The surface covered by the binder was a largely hydrophobic, helical patch on a DUF4031 domain-containing protein from Actinomycetota. The binder was a nanobody, numbered here sequentially along its chain. All structures and effects on binding were computed by structure prediction rather than measured.

Target sequence: MIYVDSPVWPAHGRLWAHLVSDTSLAELHIFAELLGAPRRGFDRDHYDIPSERVPVAIWLGAQATTSRHIARMLRAAGLRRPKHLTTPRPDLPVFLG

Starting nanobody: QVQLVESGGGSVQPGGSLRLSCVVSGYGASTFSKGWFRQVPGKGLEWVSGILAKDGRKYYADSVKGRFTISQDNAKNTVYLQMNSLKPEDTAMYYCAARDPAVYYVRESLYWGKGTQVTVSS

Here is the predicted structure of the unmutated complex.
Amino acid sequence: MIYVDSPVWPAHGRLWAHLVSDTSLAELHIFAELLGAPRRGFDRDHYDIPSERVPVAIWLGAQATTSRHIARMLRAAGLRRPKHLTTPRPDLPVFLG
Amino acid sequence: QVQLVESGGGSVQPGGSLRLSCVVSGYGASTFSKGWFRQVPGKGLEWVSGILAKDGRKYYADSVKGRFTISQDNAKNTVYLQMNSLKPEDTAMYYCAARDPAVYYVRESLYWGKGTQVTVSS
Repeated sequence: MIYVDSPVWPAHGRLWAHLVSDTSLAELHIFAELLGAPRRGFDRDHYDIPSERVPVAIWLGAQATTSRHIARMLRAAGLRRPKHLTTPRPDLPVFLG
Repeated sequence: QVQLVESGGGSVQPGGSLRLSCVVSGYGASTFSKGWFRQVPGKGLEWVSGILAKDGRKYYADSVKGRFTISQDNAKNTVYLQMNSLKPEDTAMYYCAARDPAVYYVRESLYWGKGTQVTVSS
């Protein structure tokens, strides 16, 4: 499942939200590509997306949630080794469309 | 199979109004989220508005809030975009889009229309 919080984090003259997956980084990267979120906005376990992308993320199937819930998911992920030392769980079909 | 057919595009002066329609046909069409994207030549797709299949919630891009209204007629599998107070920057090709919420992978969940042109100029 993809989750997004409210865009309340100020940076670079914009408001930002967090985009996460509770399933896999592979799912997260595919979803972010459809949003037009650049890979440079990825930080270990999430994307930072600007406020104008939040409504389309929800329409594409991201679950709107609280920043507290996102923070809990990121802390749980942070208890694991960095992503290059962990095995992703690909629940996606073989063709990864 | 699943088909999306847009209509209602055209040319208007600034301050004018247009109503776009999109008929979504095919198996499961009544269960899809429906919405609108637009594209100016040489630029990327911009999401405009959408209705969630799950609960009927309506969402708008900040650039169109208060001017555009999305609605649907579930009996006809049709989504509408009422566009009021049109500005030259609203000039674009408008695409109807539908998303099947039962499809796990987001890319395979999307269907697109061929687009209808909206031109706002004096």

In the starting design, the first lead, all three CDRs and framework residues F37 and W47 gathered around target W59. CDR2 also covered target P55 and I58, while CDR3 reached target E27, F31, L34 and L60.

## Mutant 1: G35R and Y104T

G35 in CDR1 grazed target W59, and Y104 in CDR3 hydrogen-bonded to target E27. With both swapped, the design ranked far lower. No reliable pose emerged. Arginine may have crowded the tryptophan, and threonine may have been too short to reach the glutamate.

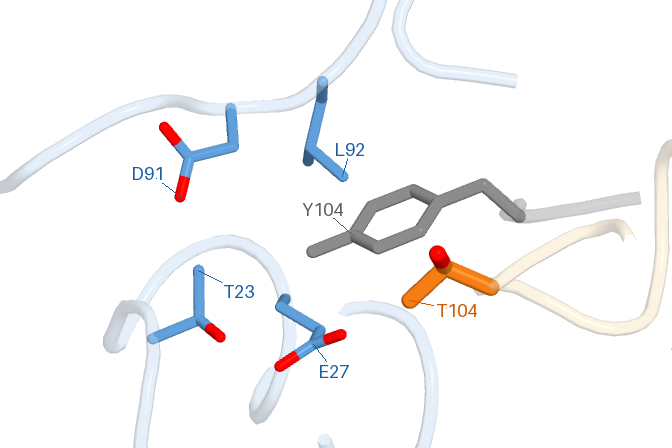
Y104T laid onto the lead's pose near target T23 and E27, with the old side chain gray, the new one orange and target residues blue. Here and below, any dashes link polar atoms that lie close in one sampled model; some don't hold up in repeat predictions, and the text doesn't count them.

## Mutant 2: R99I and E108D

In CDR3, R99 lay against target W59 and L60 and hydrogen-bonded to the L60 backbone, while E108 had no persistent contact. The modelled interface deteriorated sharply. Without a dependable pose, contacts could not explain the loss or assign it to either swap.

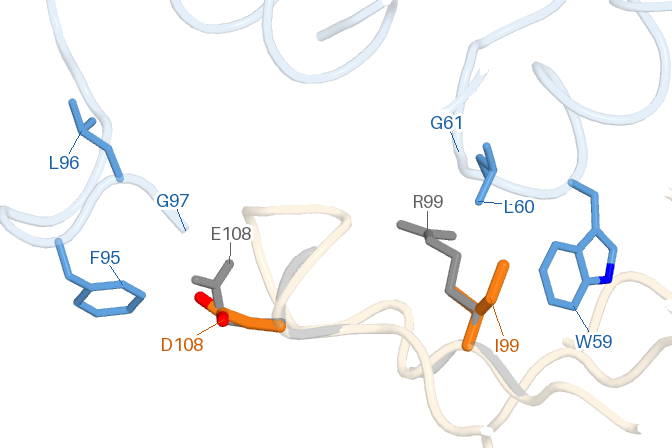
R99I and E108D laid onto the lead's pose, with target W59, L60 and F95.

## Mutant 3: V106P, R107H and L110E

These CDR3 positions covered hydrophobic target residues: V106 touched F31, L34 and L60, R107 touched L34, and L110 touched W59 and L60. The mutant ranked much lower and could not be placed with confidence. Proline may have distorted the loop, and glutamate was probably ill-suited to such oily surroundings.

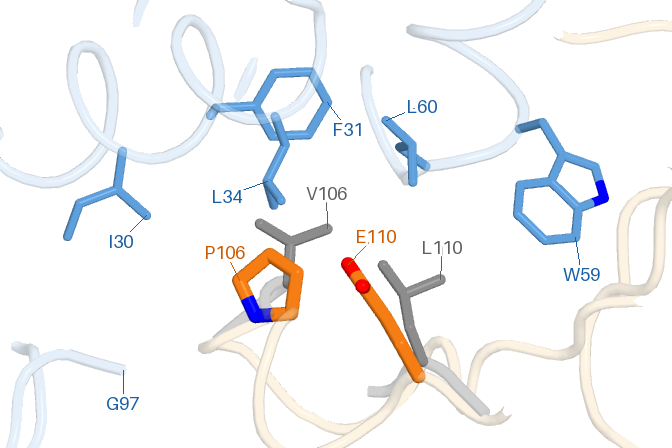
V106P and L110E laid onto the lead's pose, with target F31, L34, W59 and L60.

## Mutant 4: S33L, I51L and A97D

S33 in CDR1 rested on target W59, which I51 in CDR2 and A97 in CDR3 only brushed. A steep fall in rank followed, with no trustworthy pose. Added bulk or charge near the indole ring could have been responsible.

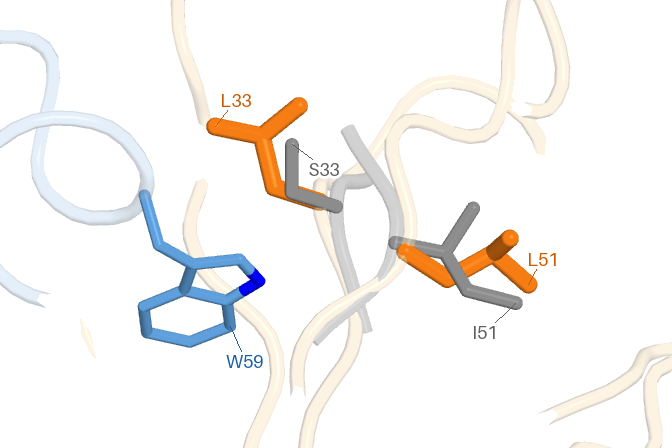
S33L and I51L laid onto the lead's pose beside target W59.

## Mutant 5: G50I and V106F

G50 in CDR2 skimmed target W59, and V106 sat on target F31, L34 and L60. The modelled interface deteriorated. In a shifted pose, I50 met target V56 and W59, binder W47 gained target R53, and F106 spread over target I2, E27, I30, F31 and L34 but left L60. The larger side chains may have bought their extra contacts by displacing the nanobody.

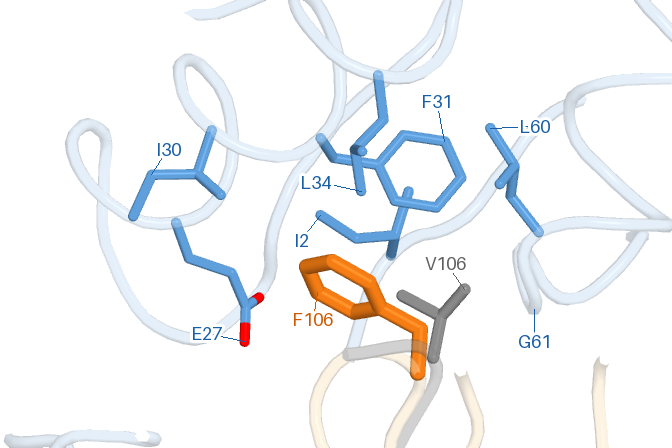
V106F with the old binder laid onto the new pose, among target I2, E27, I30, F31 and L34.

## Mutant 6: R99A and Y105G

These CDR3 swaps shortened R99, which touched target W59 and L60, and Y105, which lacked a steady partner. The design dropped far down the ranking, and its placement was uncertain. Alanine may have left a gap over the target, or glycine may have loosened the loop.

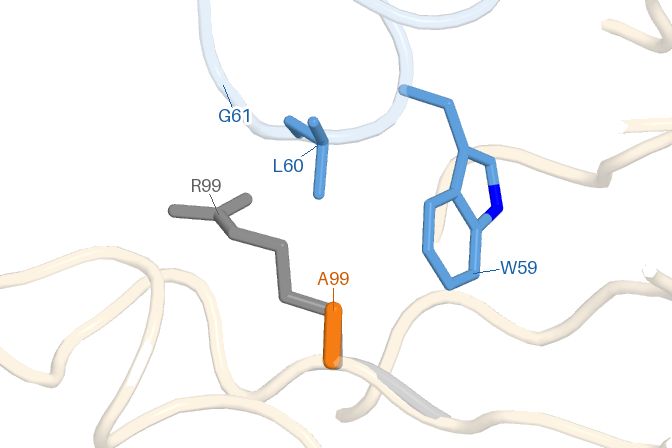
R99A laid onto the lead's pose near target W59, L60 and G61.

## Mutant 7: K34S, R99A and Y105E

Binder K34 in CDR1 hydrogen-bonded through its backbone to target W59, R99 covered that residue and L60, and Y105 had no regular contact. The modelled interface deteriorated severely, leaving no credible pose. R99A was shared with the previous mutant, which made it a suspect, but it was never tested alone.

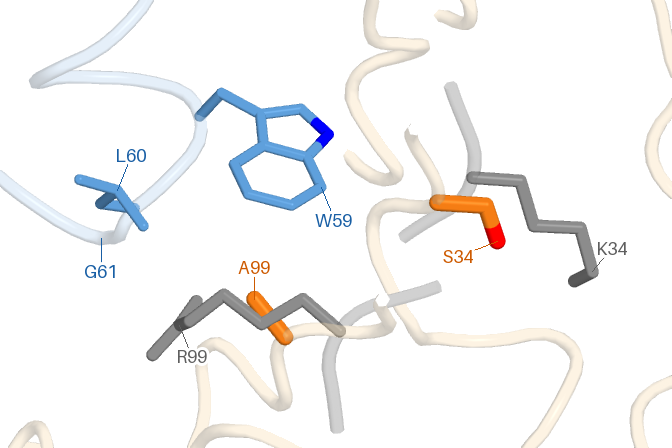
R99A and K34S with target W59, L60 and G61.

## Mutant 8: G35D

G35 made only glancing contact with target W59. This single swap ranked far lower, and no convincing pose was found. The glycine probably left room for the tryptophan, so that aspartate brought both bulk and charge into a tight, nonpolar space.

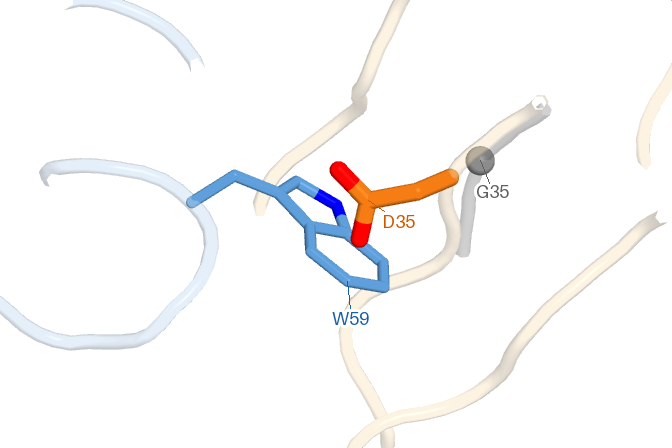
G35D laid onto the lead's pose beside target W59.

## Mutant 9: G35N, G50P and L110R

Both glycines lightly touched target W59, and L110 lay on target W59 and L60. Again the modelled interface deteriorated greatly, with the pose unresolved. Crowding at position 35 would fit all three replacements there, although proline in a strand or arginine on a hydrophobic patch could also have hurt.

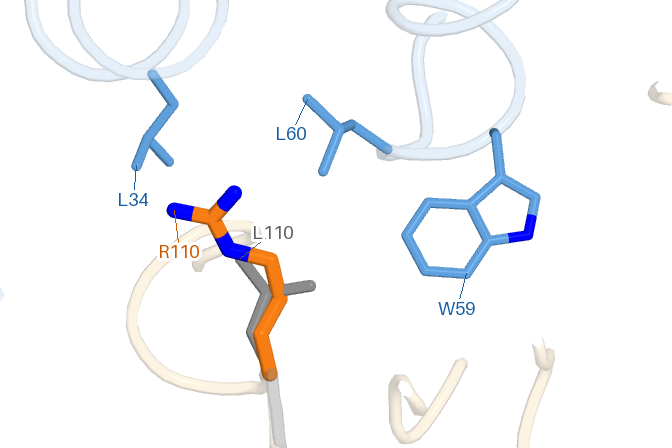
L110R laid onto the lead's pose near target L34, W59 and L60.

## Mutant 10: L110F

Binder L110, nestled against target W59 and L60, became aromatic. The result ranked lower. F110 kept those partners and added target L34, but binder R99 stopped packing on W59 and binder V106 lost L60. The ring seemed to push its CDR3 neighbours aside.

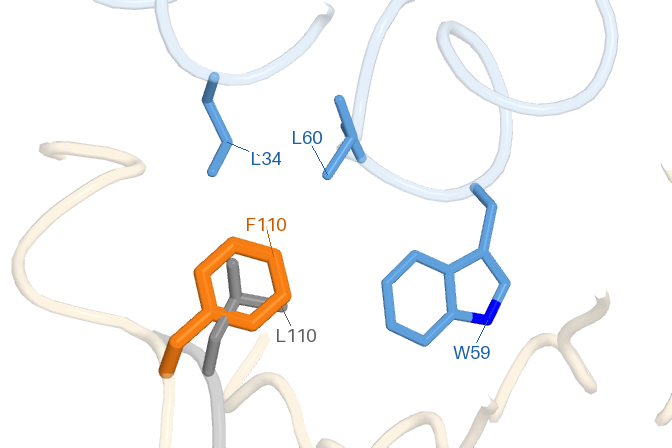
L110F with target L34, W59 and L60.

## Mutant 11: S33E, Y59D and R99N

S33 touched target W59, binder Y59 in CDR2 covered target P55 and I58, and R99 contacted target W59 and L60. The swaps ranked far below the current lead and gave no reliable pose. Ringing a hydrophobic helix with acids and a short amide probably cost too much desolvation.

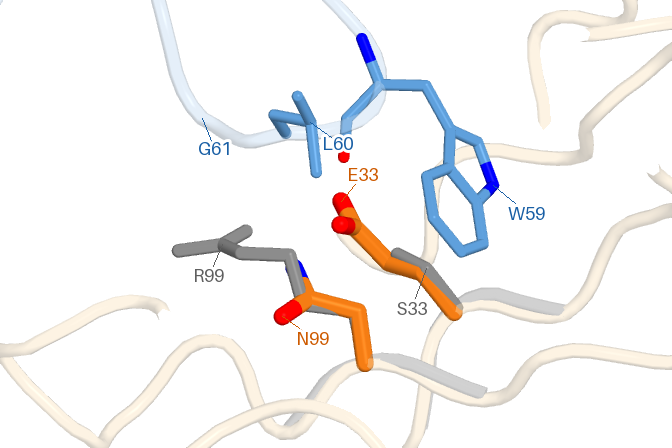
R99N and S33E laid onto the lead's pose near target W59 and L60.

## Mutant 12: K54E

K54 in CDR2 just reached target Q63. Reversing its charge left the ranking essentially unchanged, and the swap was not kept. E54 had no lasting target contact, suggesting an exposed position of little consequence.

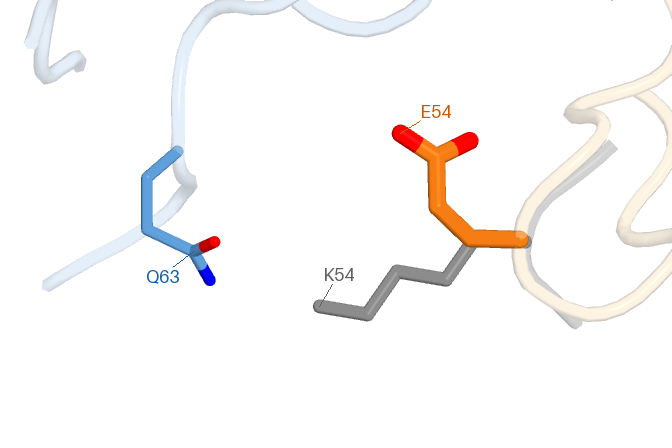
K54E near target Q63.

## Mutant 13: Y59L and Y105F

Binder Y59 lay on target P55 and I58, while Y105 had no steady contact. The modelled interface improved, and this pair became the current lead. Binder L59 kept both partners and added target W59, and binder Y104 now packed on target E27. F105 still had no steady partner, so a snugger fit of leucine was the likelier cause, though unproven.

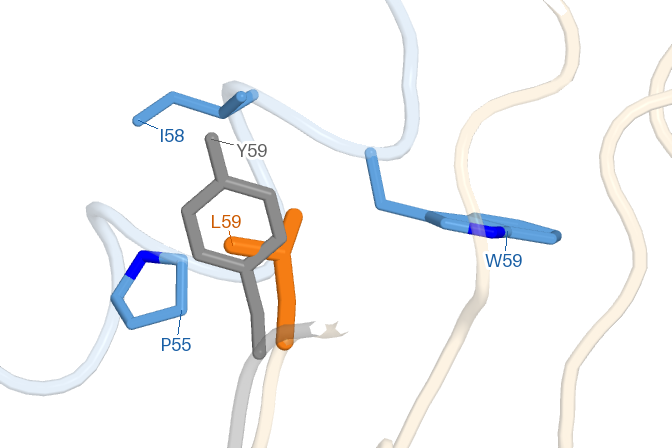
Y59L with target P55, I58 and W59.

## Mutant 14: R99V

In the current lead, R99 packed on target W59 and L60 and hydrogen-bonded to both backbones. Valine ranked higher and was carried forward. It kept the packing without those bonds, and the pose shifted. Binder Y104 traded its bond to target E27 for one to D22 and packed on target M1 and D22, while binder W47 lost target P55 and binder L59 lost target I58.

A compact hydrophobic group may have let CDR3 settle better. The earlier isoleucine, alanine and asparagine all came with other swaps, so their poor showing did not establish a need for arginine, or that only valine would fit.

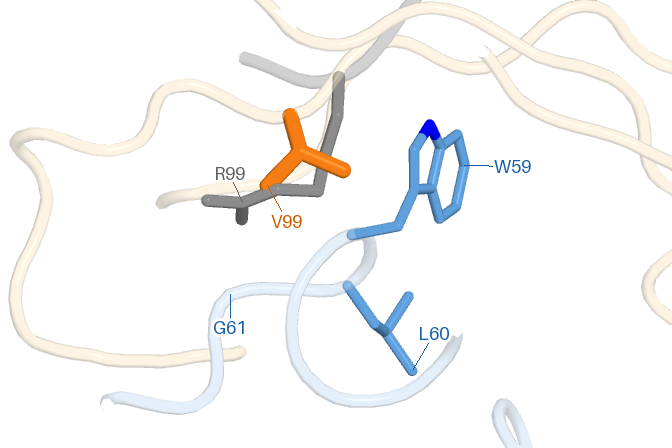
R99V with target W59, L60 and G61.

## Mutant 15: I51V, L52F and F105Y

In CDR2, the I51 backbone now hydrogen-bonded to target W59, and L52 covered target I58 and W59. Binder F105 had come to touch target T23. The modelled interface improved, making this the current lead. All three positions kept their partners, while binder K34 lost its backbone bond to W59. Phenylalanine may have covered the helix more fully, but the contacts did not explain the gain.

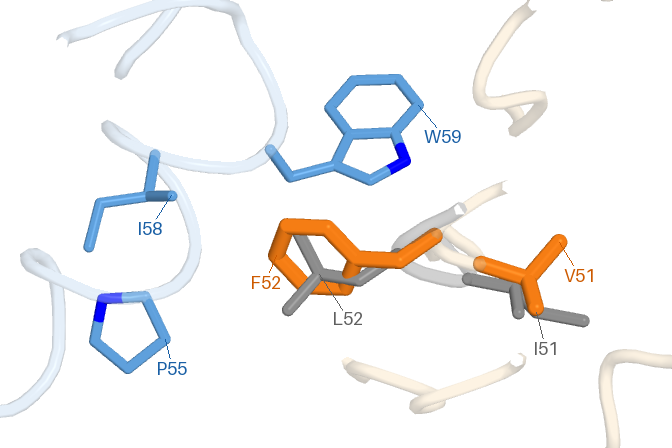
L52F and I51V with target P55, I58 and W59.

## Mutant 16: S33N and F52N

S33 rested on target W59, and F52 on target I58 and W59. The double swap ranked much lower. N33 kept its packing and bonded to the W59 backbone, but N52 hardly reached the target. Binder W112 gained target F95, while binder Y104 lost its backbone bond to target M1 and its packing on D22, and binder V106 lost target I2. A new hydrogen bond apparently could not replace hydrophobic cover.

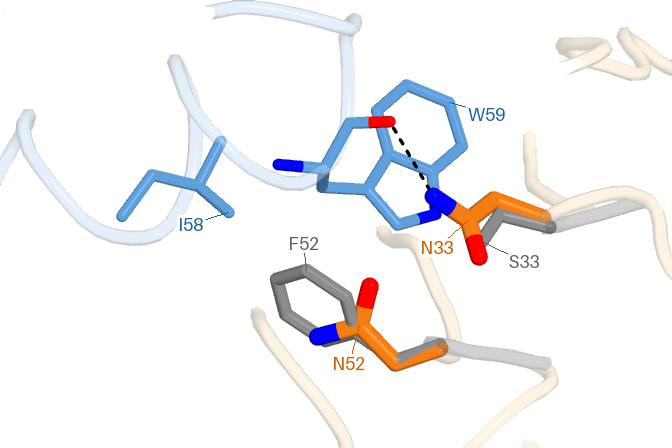
F52N and S33N near target I58 and W59, with the old binder laid onto the new pose.

## Mutant 17: S33K, L59F and L110F

S33 touched target W59, binder L59 lay on target P55 and W59, and L110 now only skimmed target L34 and L60. The modelled interface deteriorated markedly. K33 bonded to the target I58 and W59 backbones, F59 kept its partners, and F110 pressed on L34 and L60. However, binder F37 lost target W59 and binder V99 lost target L60, suggesting crowding like that seen with L110F alone.

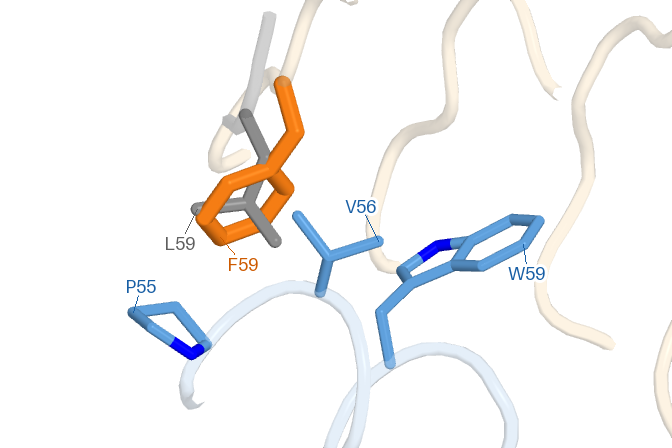
L59F with target P55, V56 and W59.

## The final design

Mutant 15 was the best overall, ranking far above the start with a confidently predicted interface. It carried I51V, L52F, Y59L and R99V, with position 105 back to tyrosine.

Final nanobody: QVQLVESGGGSVQPGGSLRLSCVVSGYGASTFSKGWFRQVPGKGLEWVSGVFAKDGRKLYADSVKGRFTISQDNAKNTVYLQMNSLKPEDTAMYYCAAVDPAVYYVRESLYWGKGTQVTVSS

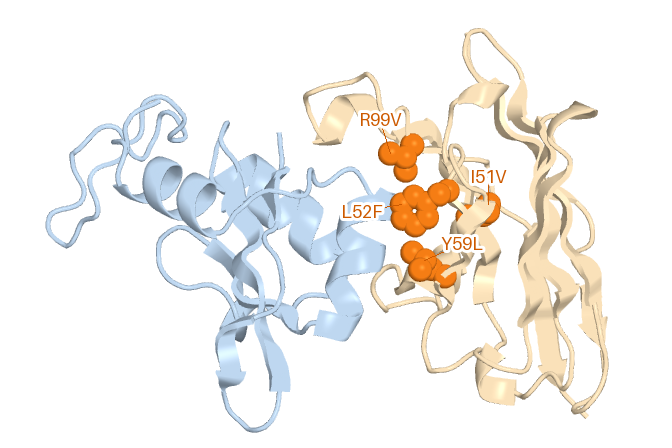
The final complex, with the target pale blue, the binder pale orange and side chains that differ from the start as orange spheres.

The predictions favored a close, mostly hydrophobic collar around target W59, formed by binder S33, F37, W47, F52, L59 and V99, with a backbone hydrogen bond from V51. Valine at 99 was the only gain isolated by a single swap, while leucine at 59 and phenylalanine at 52 appeared in favorable combinations. Further along CDR3, tyrosine at 104 engaged target M1 and D22, and a modest valine at 106 covered target I2, E27 and F31.

The predictions also favored leaving binder G35, G50 and S33 small, although only position 35 was tested alone. They disfavored phenylalanine at 110, and combinations that brought new charges or short polar side chains against target W59 and L60. Extra contacts did not pay when neighbouring residues lost theirs, so the preferred side chains were those that filled the space around W59 without crowding it.